Client: How does a small protein grip a surface where charged side chains, most of them acidic, lie among oily ones? My target is a pyridoxamine 5'-phosphate oxidase family protein from Bacteroidota.

Target sequence: MGTVKDLYLEEGIEKMKDLAEDVRICMFCTSSDSLPFTTRPMATSKVDDDGTIWFLSSKDSEKNFEIMENANVQLIYSKPGDSKFMSVYGIASIQTSQAKIDELWNPLAKAWFTEGNEDPNISVIRFIPQTAQYWDTAHGKVISLISIAASALTGKSHDDGIEGHIKL

Starting binder, a 71-residue minibinder: SARERELLEAMRERKEEFERYLKKFRDRFADNEEIQSSFRDLLRALDDDDAERARRAKSRFLDALYLKAAQ

Computed backbone of the complex, before any changes:
């Protein structure tokens, strides 16, 4: 039997992944150190088994520049019809690897990237979740706060030096 | 051409955005000549209504910016 912490983390990641994949479209919030902070809808391209969430994004977009300046991102998933909501805090970074672009590419993305998967304006956002809170009460279940932060608490966000590690 | 004008208009809408972001990154990239020169070339090309030069300068700017940001 694994530790309670280990089982909690696996269950938390699995739940977050299920909600993110089910809802798919989130409000992607940047510049959390400014008011009003900046947000826009984003389609979730993929959620890995380790909880990493991936997006496609334009290299010249405001959100990409904002991430380079401040990597702290909040994702808000909302599907009111199913009574499903989730808010995920994490750290974002940007990649331009063609291999990752090809992995994440889907035909619907051609609406934004007209030259296909080799469009020179494509970038990839890698989002590493730290904490999440969710509500899923469609079947009478009350789902309390679940914190992926059980492992993130050892990192102590301020002591982690996130501002000091932004190499963007 | 109509396509060329469309491209130039889209780039102009983003010109003020690019100026704002370059100013924000000024201390981090002030010594990066390729970032600085490519941005200046983009602004000049937009002022000159030269769509092909603007496209090339934008590509150079983004390439240089992402190369530096990856370090």
């Amino acid at each position: 039997m694994g530790t309670v912490k280990d089982l909690y983390l696996e269950e938390g990641i699995e739940k977050m992944k299920d909600l993110a994949e089910d809802v798919r479209i989130c409000m992607f919030c940047t510049s959390s150190d400014s008011l009003p902070f900046t947000t826009r809808p984003m389609a979730t391209s993929k959620v890995d088994d380790d909880g990493t969430i991936w997006f496609l994004s334009s290299k010249d977009s405001e959100k990409n520049f904002e991430i380079m300046e401040n990597a702290n991102v909040q994702l808000i998933y909302s599907k009111p019809g199913d009574s499903k909501f989730m808010s995920v805090y994490g750290i974002a970074s940007i990649q331009t690897s063609q291999a990752k672009i090809d992995e994440l590419w889907n035909p619907l993305a051609k609406a934004w990237f007209t030259e296909g998967n080799e469009d020179p304006n494509i970038s990839v956002i890698r989002f590493i979740p730290q904490t999440a809170q969710y509500w899923d009460t469609a079947h009478g279940k009350v789902i309390s706060l679940i914190s992926i932060a059980a492992s993130a608490l050892t990192g102590k966000s301020h002591d982690d030096g996130i501002e000091g590690h932004i190499k963007l | 051409s109509a396509r060329e004008r469309e491209l130039l208009e889209a780039m102009r809408e983003r010109k003020e955005e690019f100026e704002r972001y370059l100013k924000k990154f000024r201390d981090r990239f002030a010594d990066n000549e390729e970032i600085q020169s490519s941005f200046r070339d983009l602004l000049r090309a937009l002022d000159d209504d030269d769509a092909e030069r603007a496209r090339r300068a934008k590509s150079r700017f983004l390439d240089a910016l992402y190369l530096k940001a990856a370090q």

Consultant: Burying oily groups pays, but burying a charge without a partner is costly, so a binder has to manage both. All the structures and outcomes here are computed, not measured. The starting binder has no reliably predicted placement on the target.

Client: After R14E/Y66F, does the binder bind more or less avidly?

Consultant: Less avidly, the prediction suggests. This reverses a charge in the binder's first helix and removes a hydroxyl from its third. Neither version docks convincingly, so contacts offer no explanation.

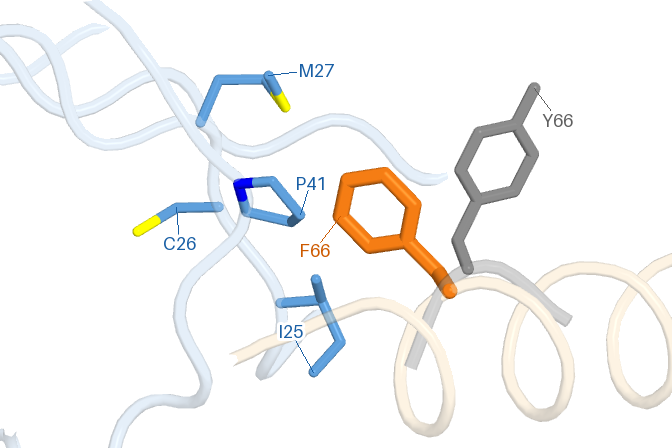
Y66F near target I25, C26, M27 and P41, with the old binder laid onto the new pose; close-ups show the old side chain gray, the new one orange and target residues blue. In every panel, a dashed line is a polar contact in that particular model; the discussion ignores those that don't recur across predictions.

Client: Is F25H harmful or helpful?

Consultant: Harmful, as modelled. A first-helix ring becomes smaller and more polar, and the binder's placement stays uncertain.

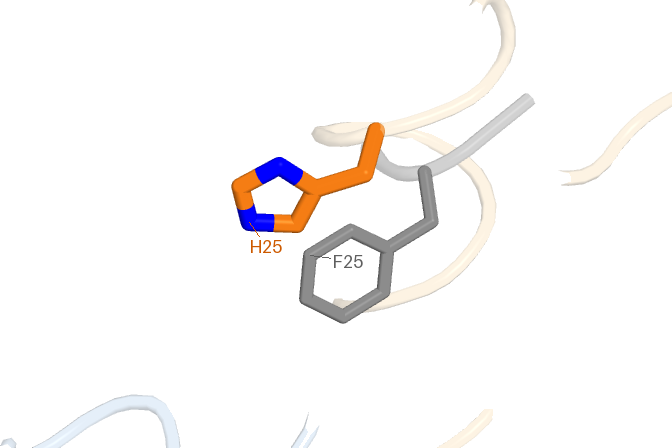
F25H, with the old binder laid onto the new pose and no target residue close enough to draw.

Client: Any binding penalty from R28K/A69I?

Consultant: Yes, a predicted penalty. The first helix keeps its charge and the third gains oily bulk, but there is no dependable interface to interpret.

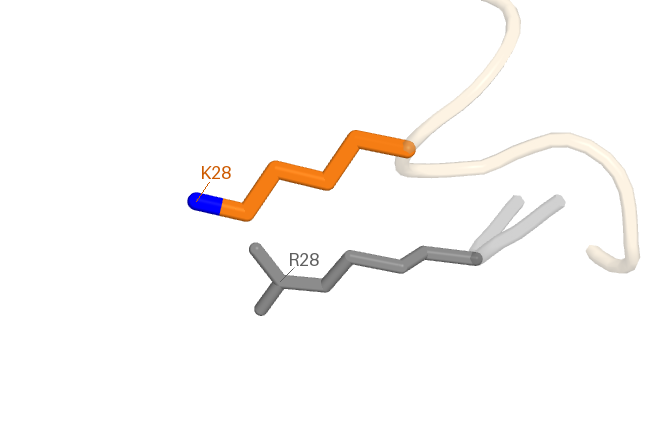
R28K, with the old binder laid onto the new pose and no target residue within drawing range.

Client: Is the D63L variant predicted to bind more strongly?

Consultant: No, more weakly. Trading a third-helix acid for leucine still leaves the binder without a settled position.

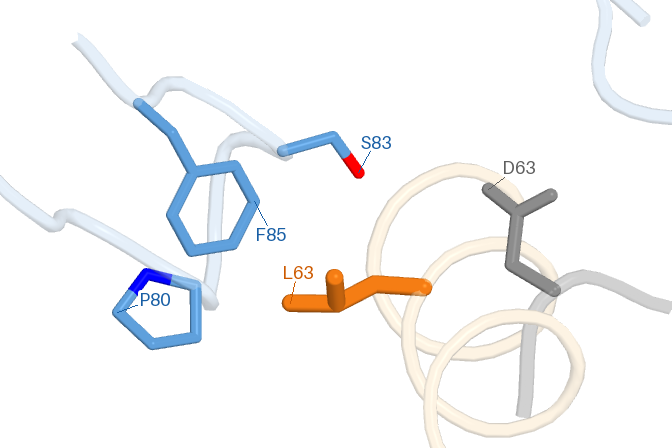
D63L near target P80, S83 and F85, with the old binder laid onto the new pose.

Client: What is your verdict on R28L: help, hindrance or neither?

Consultant: A hindrance, by prediction. It removes a positive charge, though the docking is too uncertain to say why that matters. We stay with the starting sequence.

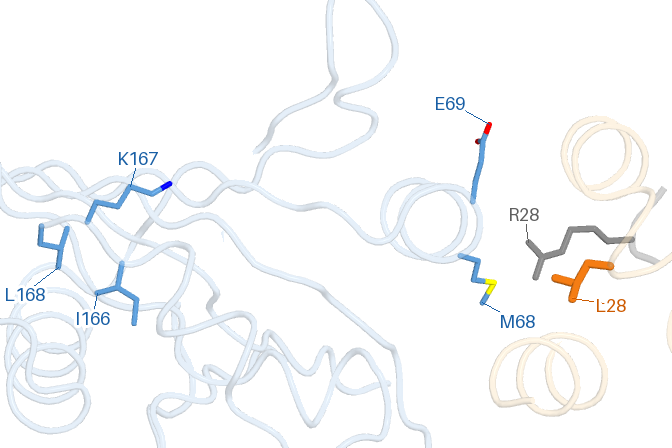
R28L with target M68, E69, I166, K167 and L168.

Client: How does binding shift, if at all, with R14K?

Consultant: Predicted binding shifts upward, and a credible complex appears. The binder's K14 rests against target D60 and hydrogen-bonds to its backbone. Lysine keeps arginine's charge with a smaller tip, which may fit this loop more easily. This becomes the working design.

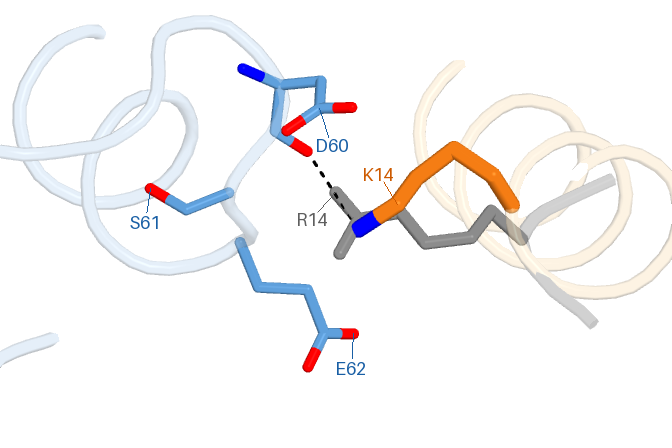
R14K with target D60, S61 and E62.

Client: Does Y21L/R28H make binding more or less avid?

Consultant: Much less avid, in the prediction. In the working design, binder Y21 lies against target F65 and E69 and hydrogen-bonds to E69, while binder R28 forms a salt bridge with the same glutamate. Both of E69's partners change at once, and the complex is no longer well defined.

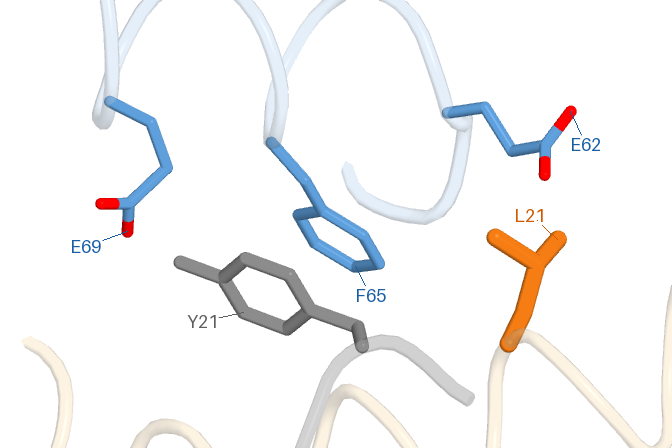
Y21L with target E62, F65 and E69, the variant laid onto the earlier design's pose.

Client: Does Y21P/L65M harm or help?

Consultant: It is predicted to harm greatly, and the docking becomes unreliable. Binder Y21 and L65 both touch target F65 in the working design. Proline removes the aromatic ring and may distort the first helix, but the methionine could contribute too.

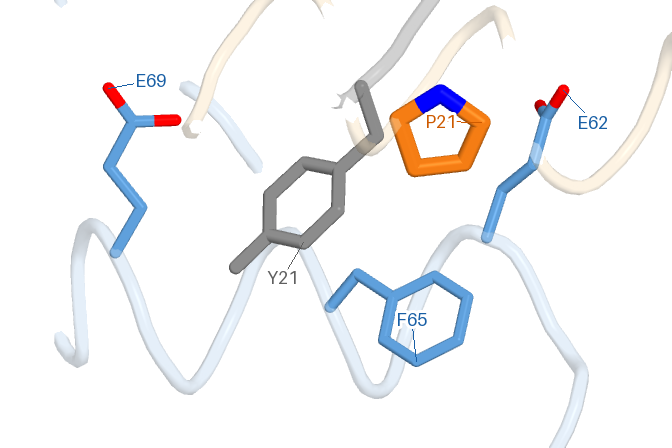
Y21P with target E62, F65 and E69.

Client: Is there a penalty for Y21F/R28N?

Consultant: Yes, a large computed one, again without a trustworthy placement. Phenylalanine keeps the ring but lacks the hydroxyl, and asparagine cannot form a salt bridge. Losing polar partners for target E69 is a plausible cause, although none of these pairs isolates Y21.

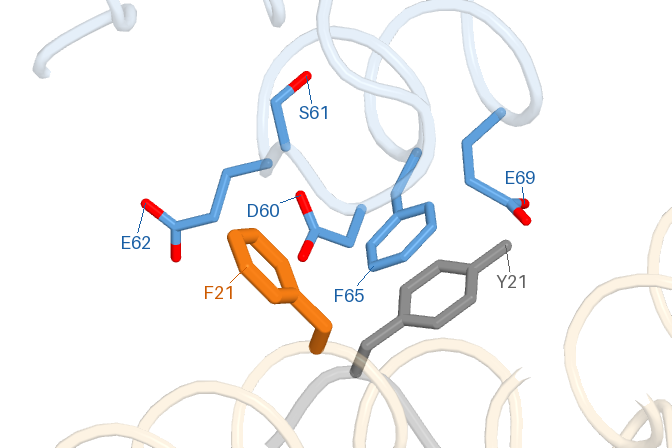
Y21F with target D60, S61, E62, F65 and E69, the variant laid onto the earlier design's pose.

Client: Is E17M expected to bind more strongly?

Consultant: Yes, far more strongly. Binder E17 sits against target E62, acid beside acid. Methionine packs against target S61, E62 and F65, so it probably both relieves repulsion and covers an oily ring. Nearby, binder Y21, K24 and F25 gain contact with target E62, E69 and M68 respectively, while binder L62 leaves F65 and binder A69 leaves M68. E17M joins the working design.

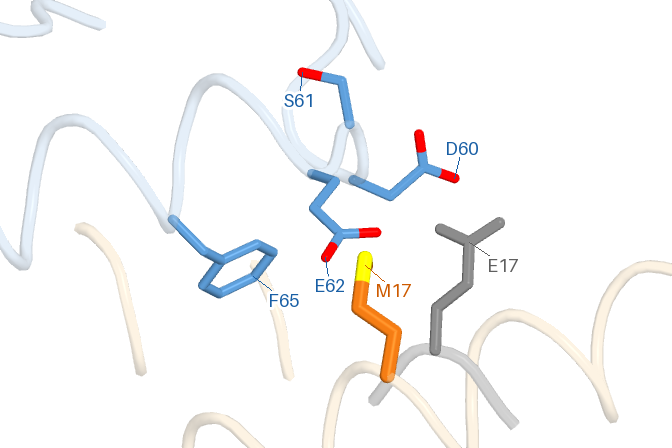
E17M with target D60, S61, E62 and F65.

Client: And F25H/K58Q: a help, a hindrance or neither?

Consultant: A predicted help, and both are kept. Binder F25 lies against target M68 and E69; histidine gives up M68 but hydrogen-bonds to E69. Binder Q58 only grazes target D60, where lysine makes a salt bridge.

Elsewhere, binder Y21 reaches target M68, R55 pairs with target E115, and S59 hydrogen-bonds to target K59. Binder R20 and Y21 let go of target E62, and M17 of S61. Neither mutation can take sole credit, but F25H's poor showing in the starting binder suggests that context matters.

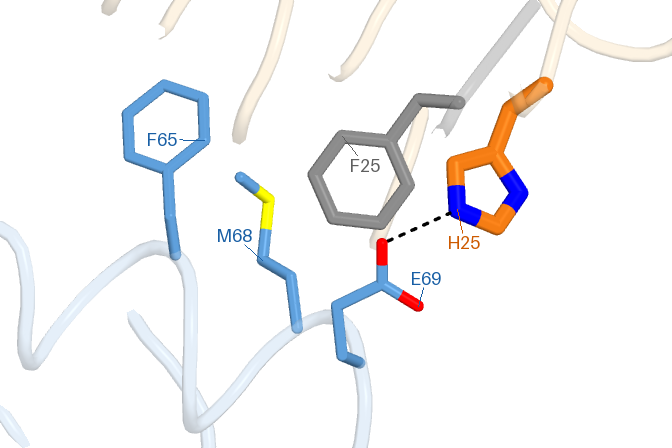
F25H with target F65, M68 and E69.

Client: Which way, if any, does R55L/Y66T move binding?

Consultant: Sharply downward, as computed. Binder L55 still touches target P120 but loses the salt bridge to E115. Binder Y66 packs against target K59, N64, M68 and I94, hydrogen-bonding to N64 and the K59 backbone. Threonine retains only I94, presumably being too short for the rest. Binder Y21 also loses target M68.

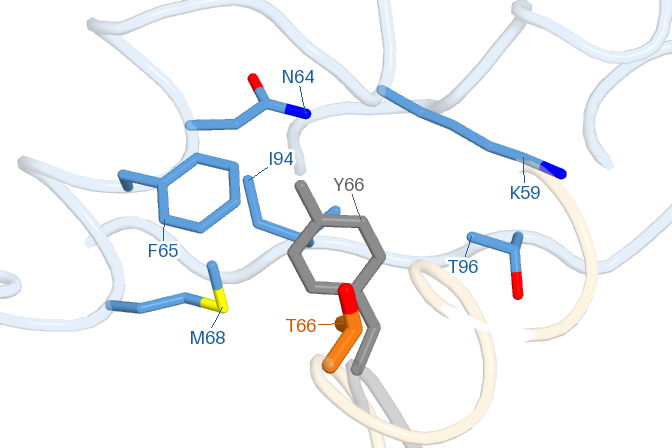
Y66T with target K59, N64, F65, M68, I94 and T96.

Client: With F18L, is binding more or less avid?

Consultant: Far less avid, by prediction. Either side chain touches target F65, but with leucine the neighboring binder M17 loses target E62. The larger, flat ring may support the surrounding packing, though the contacts only partly explain such a drop.

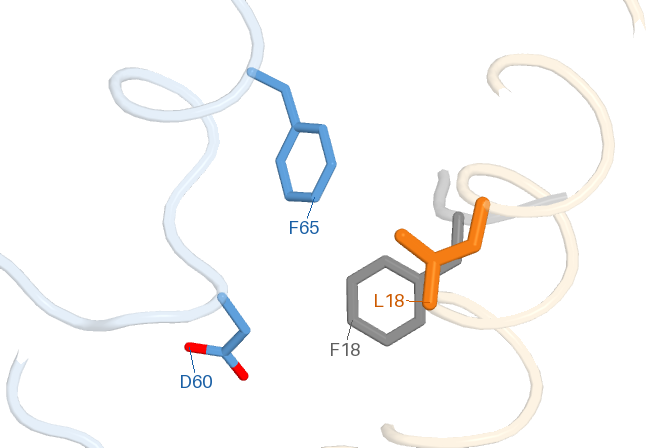
F18L with target D60 and F65.

Client: Is L62N helpful or harmful?

Consultant: Very harmful, the modelling says. In the working design, binder L62 nestles against target K59, D60 and F65; with asparagine, no convincing complex remains. A polar amide probably makes a poor cover for the F65 ring and the lysine's hydrocarbon stem.

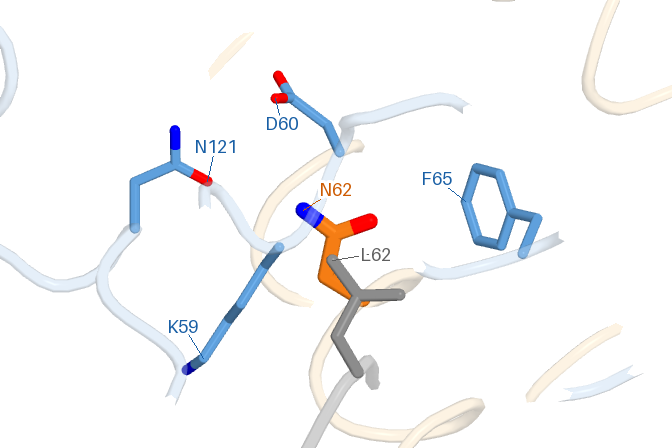
L62N with target K59, D60, F65 and N121.

Client: Does E13R carry any penalty?

Consultant: None is predicted, and no real bonus either, so E13 stays. Neither side chain keeps contact with the target. Positive charge near an acidic surface seems to achieve little without a partner.

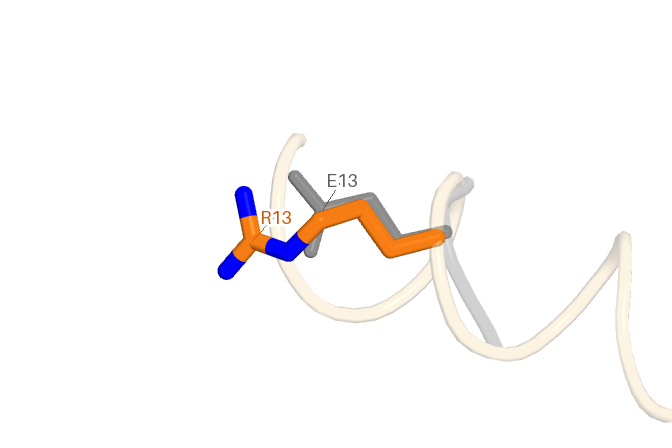
E13R, with no target residue close enough to draw.

Client: Is F18Y/Y66V predicted to bind more strongly?

Consultant: No, much more weakly. Binder Y18 still meets target F65, but V66, like threonine, keeps only target I94 and loses both hydrogen bonds. Binder Y21 slips off target M68, and S59 loses a hydrogen bond to the target's P120 backbone. Shortening Y66 is the likelier cause, although the added hydroxyl at 18 may share the blame.

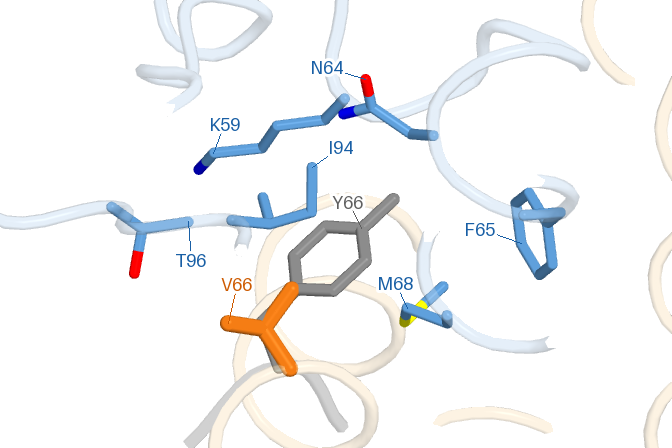
Y66V with target K59, N64, F65, M68, I94 and T96.

Client: Your verdict on R55M: help, hindrance or neither?

Consultant: Neither, really, in the prediction, and R55 stays. Methionine forfeits the salt bridge to target E115 and merely brushes P120. That bridge therefore looks dispensable, which points toward Y66T as the main trouble in R55L/Y66T.

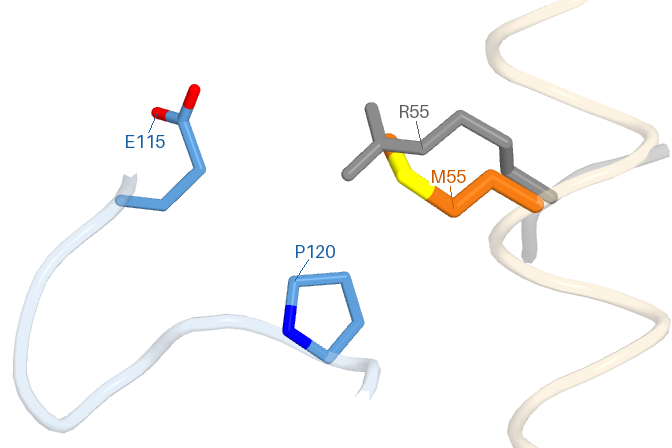
R55M with target E115 and P120.

Client: How does binding shift with M17E/K24R?

Consultant: Predicted binding falls steeply. Binder M17's packing against target E62 and F65 disappears, as do K24's packing and salt bridge with target E69. The binder changes position, neither new residue holds a contact, and S59 loses its bond to the target's P120 backbone. Restoring the acid fits the repulsion suggested by E17M, but K24R's share is unknown.

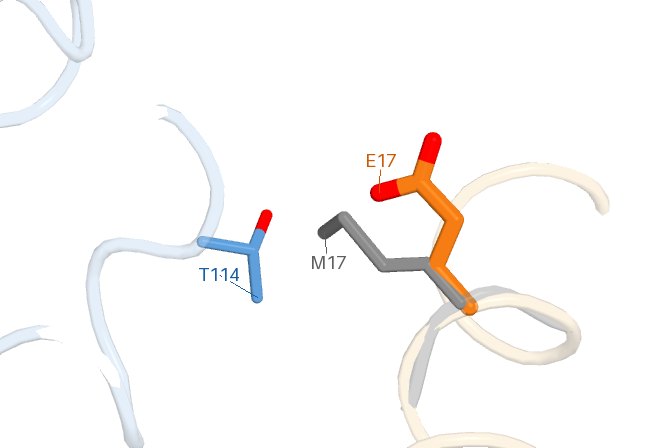
M17E with target T114, the old binder laid onto the new pose.

Client: After E16P/F29Y, does the binder bind more or less avidly?

Consultant: More avidly, the prediction suggests, and both are kept. Neither first-helix position holds a target contact before or after. Binder R3 gains a salt bridge with target E115, while K14 loses its hydrogen bond to the D60 backbone. A subtle change in the helix is possible, but the contacts do not establish the cause.

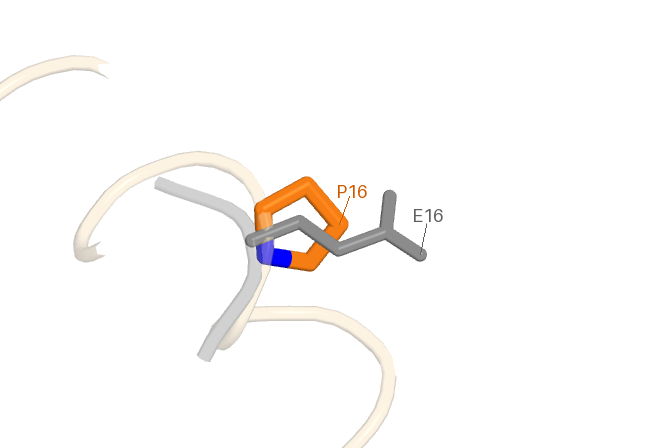
E16P, with no target residue near enough to draw.

Client: Which design is best overall?

Consultant: That last one, carrying R14K/E16P/E17M/F25H/F29Y/K58Q. It is predicted to bind far better than the start, with a confidently modelled interface.

Final sequence: SARERELLEAMREKKPMFERYLKKHRDRYADNEEIQSSFRDLLRALDDDDAERARRAQSRFLDALYLKAAQ

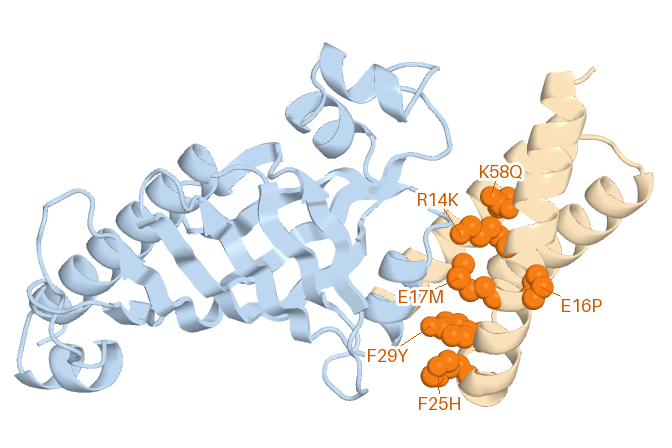
The whole final complex, with the target pale blue, the binder pale orange and side chains that differ from the start as orange spheres.

Client: So what does this target want from a binder?

Consultant: The predictions favor oily and aromatic cover for target F65 and M68, supplied by the binder's first and third helices. Binder M17, F18, Y21, L62 and L65 surround F65, while Y21, L65, Y66 and A69 meet M68. Single mutations support methionine at 17, phenylalanine at 18 and leucine at 62. Paired mutations suggest keeping tyrosine at 21 and at 66, where its length and hydroxyl suit the patch around target K59, N64 and I94.

Around that center, they favor well-placed polar partners: binder K14 against target D60, and K24 and H25 at target E69. Binder S59 and D63 also engage target K59, and R3 and R55 pair with target E115, though R55 appears replaceable.

They disfavor an acid at binder 17 beside target E62, leucine at 18, a polar amide at 62 and, probably, short side chains at 66. Simply adding positive charge where it has no partner, as at binder 13, brings no predicted gain.